Engineer: The target is the DUF7668 domain-containing protein from Flammeovirga sp. SJP92.

Target sequence: MLMIKEVNTHNLKVVVLHIINTLSQLKFKELLDNLEYDEYYNWTPELLENVISNYGFPEESLGEYRISSISDYNEKIISDNIIDHEDGTYSLDFEVPLNGEMSDLTISIEIRKSDNSYKIVLGNIRVM

Starting nanobody, numbered sequentially: QVQLVESGGGLVQAGGSLRLSCAASGLTFRILLMGWFRQAPGKEREFVAAIFRNGTAYYADSVKGRFTISRDNSKNTQYLQMNSLKPEDTAVYYCAAQTAVGGFTAEFFDYWGQGTQVTVSS

Analyst: All structures and binding effects here are model predictions, with nothing measured experimentally.

Engineer: What does F to R at position 29 do? This CDR1 phenylalanine rests against target V127.

Analyst: Predicted affinity rises, making this design the parent. R29 lies against target F57 and forms a salt bridge with E60, so a long, positive side chain probably suits this aromatic and acidic patch.

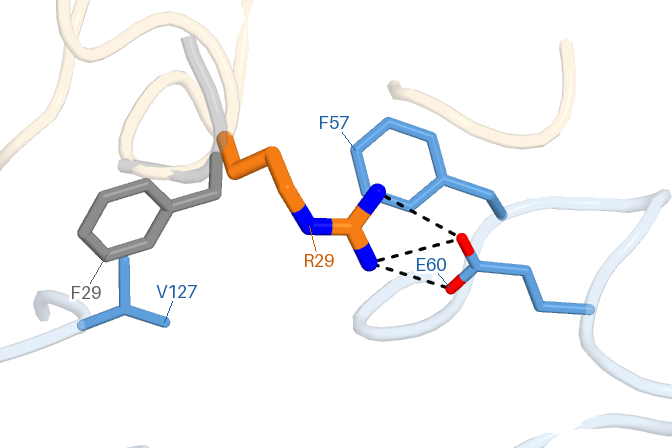
F to R at position 29 near target F57, E60 and V127, with the old side chain gray, the new orange and target residues blue. These views use one predicted model apiece and draw its polar contacts as dashes; only those that persist from model to model count as bonds in the text.

Engineer: And Y to F at position 58, in CDR2? The tyrosine hydrogen-bonds to target N50.

Analyst: It ranks about level, so the parent stays. F58 sits against target E46 and N50, perhaps making up for the lost bond.

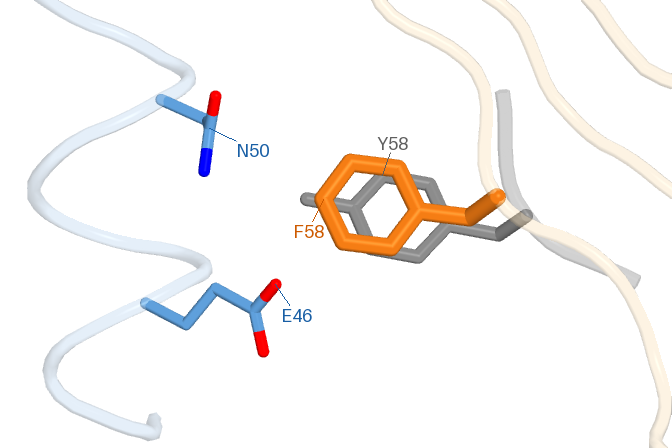
Y to F at position 58, beside target E46 and N50.

Engineer: Take Y to G at position 58, G to L at 103 and F to N at 108 together. Y58 bonds to target N50; in CDR3, G103 grazes N42 and L47, while F108 meets Y40 and Y41.

Analyst: That is computed to be strongly unfavorable, with no reliable binding arrangement. Losing two rings or adding bulk at 103 could be responsible, but their effects cannot be separated.

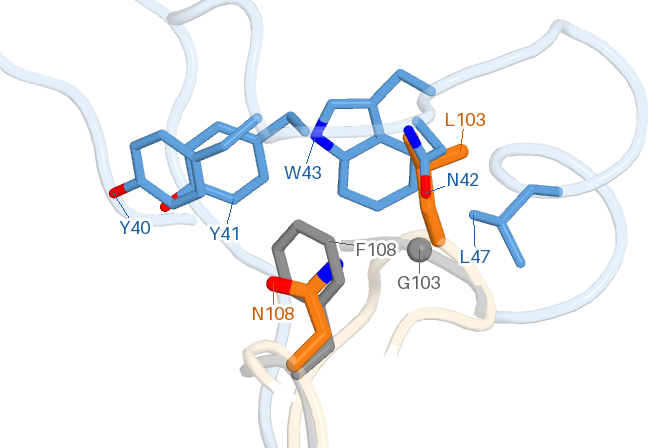
The replacements at 103 and 108 on the parent's pose, with target Y40, Y41, N42, W43 and L47.

Engineer: What about R to S at position 29, where arginine contacts target F57 and E60?

Analyst: Predicted affinity falls. Serine only brushes target V127, and probably lacks the reach and charge to replace those contacts.

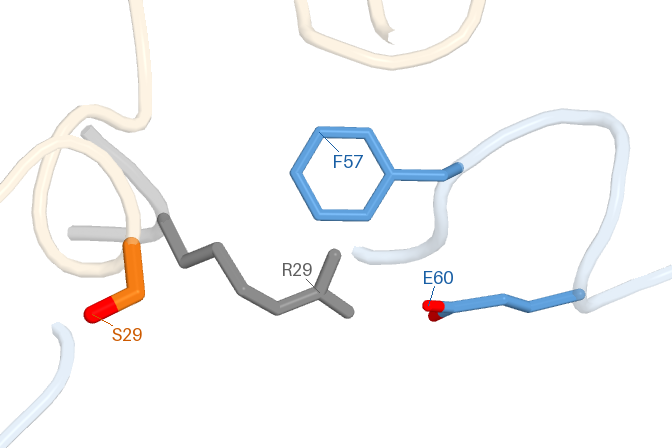
R to S at position 29, with target F57 and E60.

Engineer: How does L to A at position 33 fare? This CDR1 leucine has no consistent target contact.

Analyst: It ranks far better and becomes the parent. Alanine makes no consistent contact either, but binder R30 now meets target Y55 and G56, and binder R53 bonds to the backbone of target N54. R29's salt bridge disappears, as do hydrogen bonds from binder N54 and T56 to target N54. The smaller side chain may let the loops settle differently, though the contacts alone don't explain so large a gain.

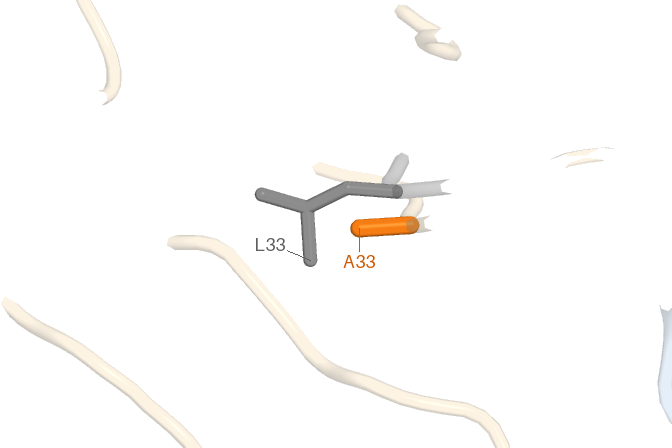
L to A at position 33, with no target residue near enough to draw.

Engineer: Consider A to S at position 100, in CDR3. Alanine touches target R126.

Analyst: Predicted affinity hardly moves, and the parent is kept. Serine hydrogen-bonds to target N124 instead, apparently an even trade.

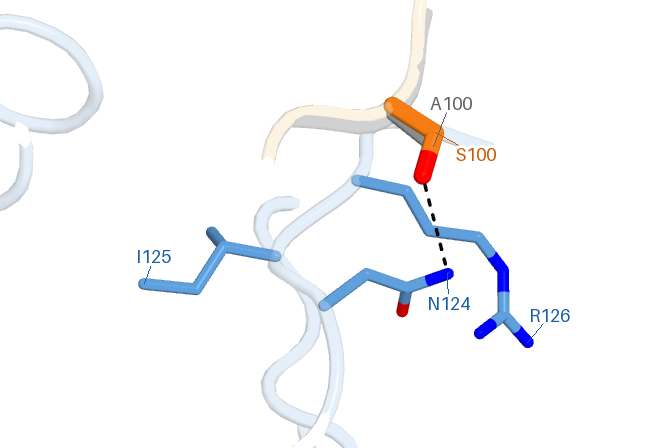
A to S at position 100, near target N124, I125 and R126.

Engineer: What happens with R to T at position 53? This CDR2 arginine bonds to the target backbone at N54, Y55, S61 and G63, and leans on N54, F57 and L62.

Analyst: The design ranks much worse. Threonine manages only a hydrogen bond to target N54. Arginine's length and multiple donors likely let it bridge backbone carbonyls that a short side chain cannot span.

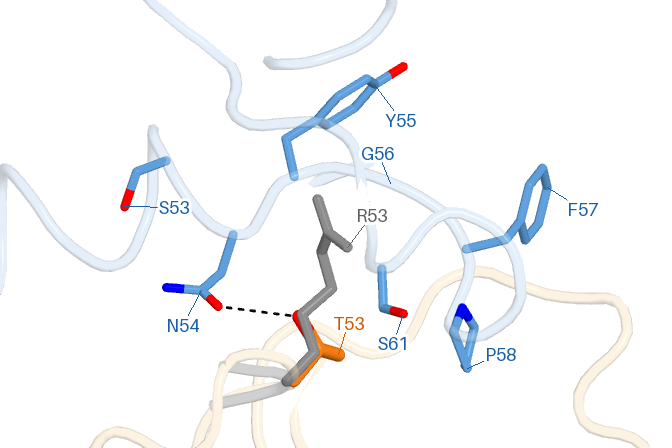
R to T at position 53, beside target N54, Y55 and F57.

Engineer: And G to R at position 102? This CDR3 glycine makes a backbone-to-backbone hydrogen bond with target N42.

Analyst: Predicted affinity falls sharply. Arginine contacts target Y41, W43 and N124, but the backbone bond goes, the nanobody shifts and its R30 loses contacts. There may be too little room for a side chain in the parent's arrangement.

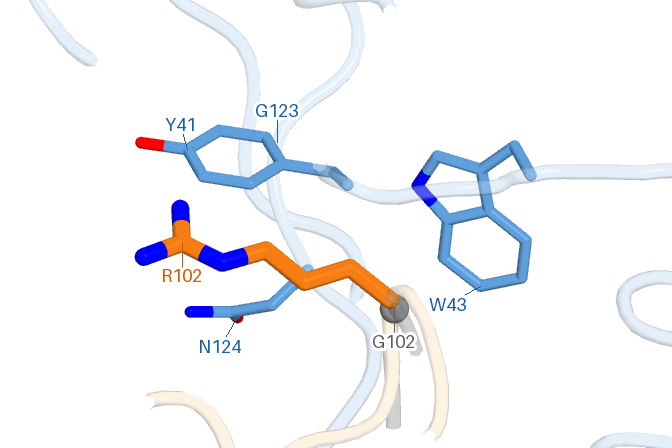
G to R at position 102, among target Y41, W43 and N124.

Engineer: Suppose that glycine, with its bond to target N42, is changed another way: G to D at position 102.

Analyst: This is computed to be very unfavorable too, and no dependable pose emerges. With both charges faring badly, the position probably needs glycine's small size or backbone flexibility.

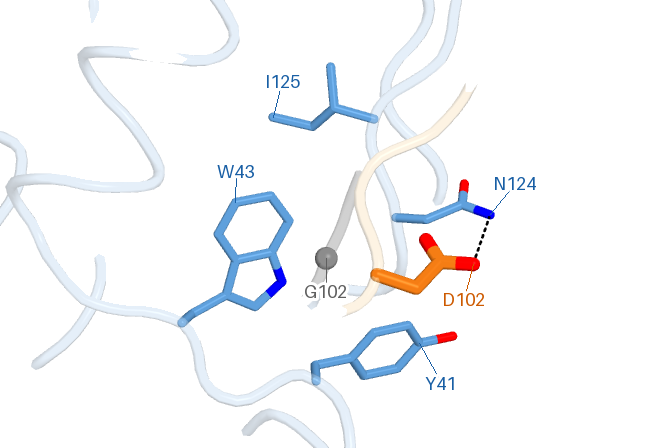
G to D at position 102, near target Y41, W43, N124 and I125.

Engineer: What about combining Y to F at position 58, T to P at 105 and D to N at 110? Y58 now touches target L47 and bonds to N50. In CDR3, T105 skims target Y40, and D110 has no lasting contact.

Analyst: The combination is computed to be favorable and becomes the parent. F58 lies against target E46 and L47, P105 rests on Y40, and N110 still makes no lasting contact. Binder R29, T56 and V101 gain contacts with target Y55, N50 and W43 respectively, while binder R30 loses some. Proline might stiffen the loop, but no single replacement can be credited; F58 alone was neutral in an earlier parent.

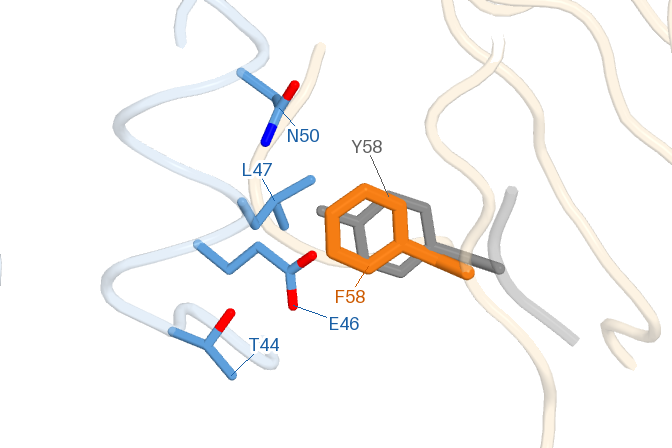
Y to F at position 58, with target T44, E46, L47 and N50.

Engineer: Take F to H at position 52, R to S at 53 and F to I at 58. F52 covers target L47, N50, V51 and N54, R53 bonds along the target backbone, and F58 touches E46 and L47.

Analyst: It ranks far worse, without a trustworthy pose. Losing R53 could suffice, judging by the threonine design, so this says little about either ring.

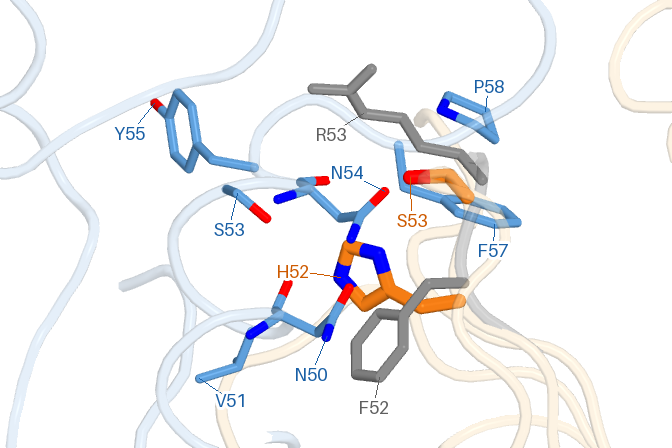
The replacements at 52 and 53 on the parent's pose, near target N50, V51, N54 and F57.

Engineer: How about V to P at position 101? This CDR3 valine nestles against target W43, L47 and V51, and its backbone bonds to that of I125.

Analyst: Predicted affinity falls steeply, and the nanobody cannot be placed with confidence. Proline lacks an amide hydrogen and restricts the backbone, which likely disrupts pairing with the target strand.

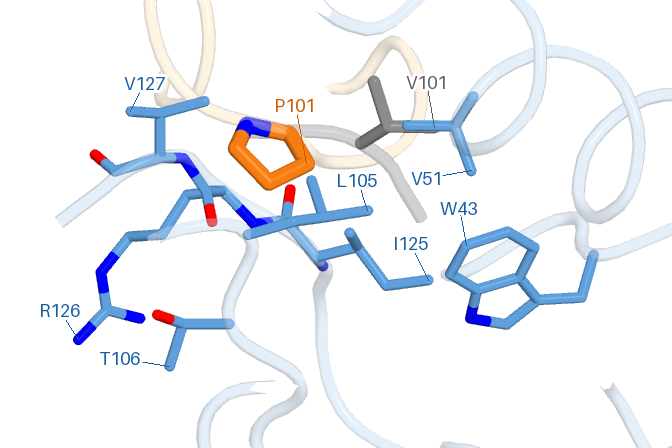
V to P at position 101 on the parent's pose, near target W43, V51 and I125.

Engineer: And N to L at position 54, in CDR2? Binder N54 touches target N54 and bonds to it through the backbone.

Analyst: The ranking is essentially unchanged, so the parent stands. Leucine keeps both interactions and also reaches target E64. A backbone bond presumably depends little on the side chain.

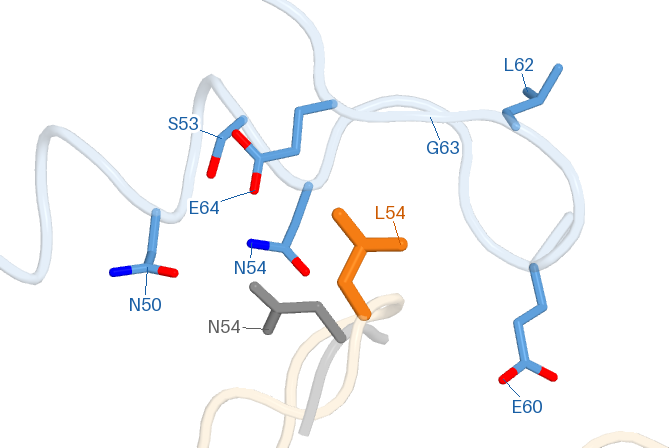
N to L at position 54, near target N54 and E64.

Engineer: Consider R to A at position 53, G to Y at 102 and G to T at 103. R53 bonds to the target backbone around Y55, G102 bonds to N42, and G103 lightly touches N42 and L47.

Analyst: Together they are computed to be highly unfavorable, leaving no convincing pose. That fits the earlier losses at 53 and 102, and leaves the effect at 103 unknown.

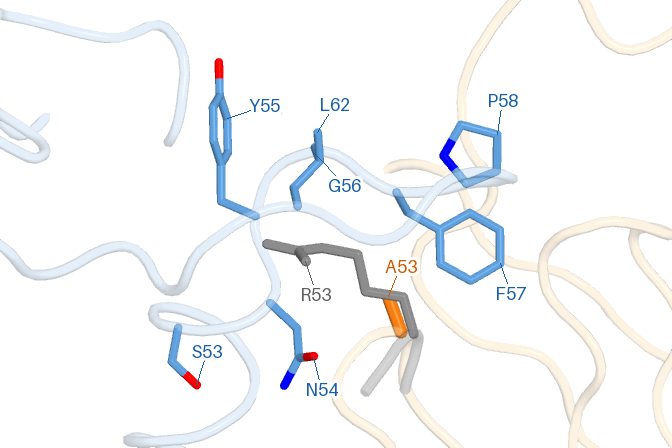
R to A at position 53 on the parent's pose, beside target N54, Y55 and F57.

Engineer: What does L to V at position 32 do? This CDR1 leucine just brushes target V51, F57, I125, R126 and V127.

Analyst: It ranks much worse. Valine has no consistent target contact, and binder L27 and M34 lose their contacts with target P58 and F57. Leucine may fill a gap that positions its neighbors, though its light contacts don't fully explain the drop.

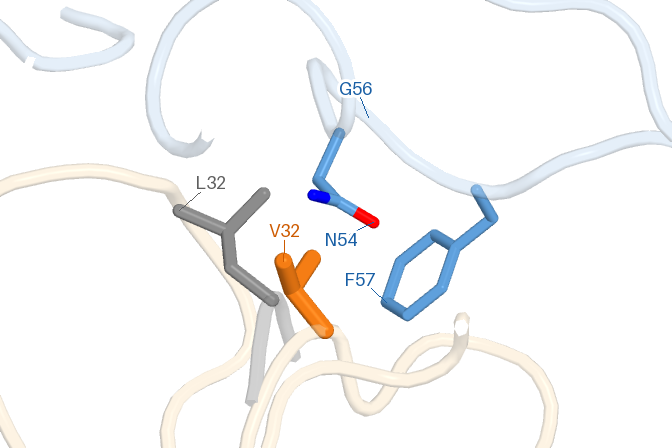
L to V at position 32, with the parent laid onto the new pose, near target N54, G56 and F57.

Engineer: Which design is best overall, and what does this target want?

Analyst: The best carries R29, A33, F58, P105 and N110. It ranks far better than the start, with a confidently predicted interface.

Its sequence: QVQLVESGGGLVQAGGSLRLSCAASGLTRRILAMGWFRQAPGKEREFVAAIFRNGTAFYADSVKGRFTISRDNSKNTQYLQMNSLKPEDTAVYYCAAQTAVGGFPAEFFNYWGQGTQVTVSS

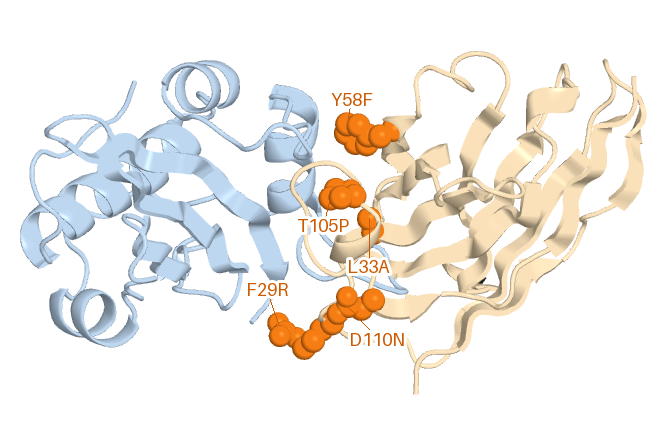
The final complex, target pale blue and binder pale orange, with changed side chains as orange spheres.

Analyst: The predictions favor a long hydrogen-bond donor, arginine, at binder position 53, reaching the target backbone around Y55. They favor valine at 101 and glycine at 102, bonding backbone to backbone with target I125 and N42. In CDR1, they prefer leucine at 32, small alanine at 33 and arginine at 29, which now bonds to target Y55 and pairs with D104.

Binder F52 and F58 cover the target helix around L47, while P105 and F108 meet Y40, though the need for F52, P105 or F108 was never isolated. Positions 54, 58 and 100 tolerate the single replacements tried. The predictions argue against shortening residues 29, 32 or 53, placing proline at 101, or giving position 102 a side chain.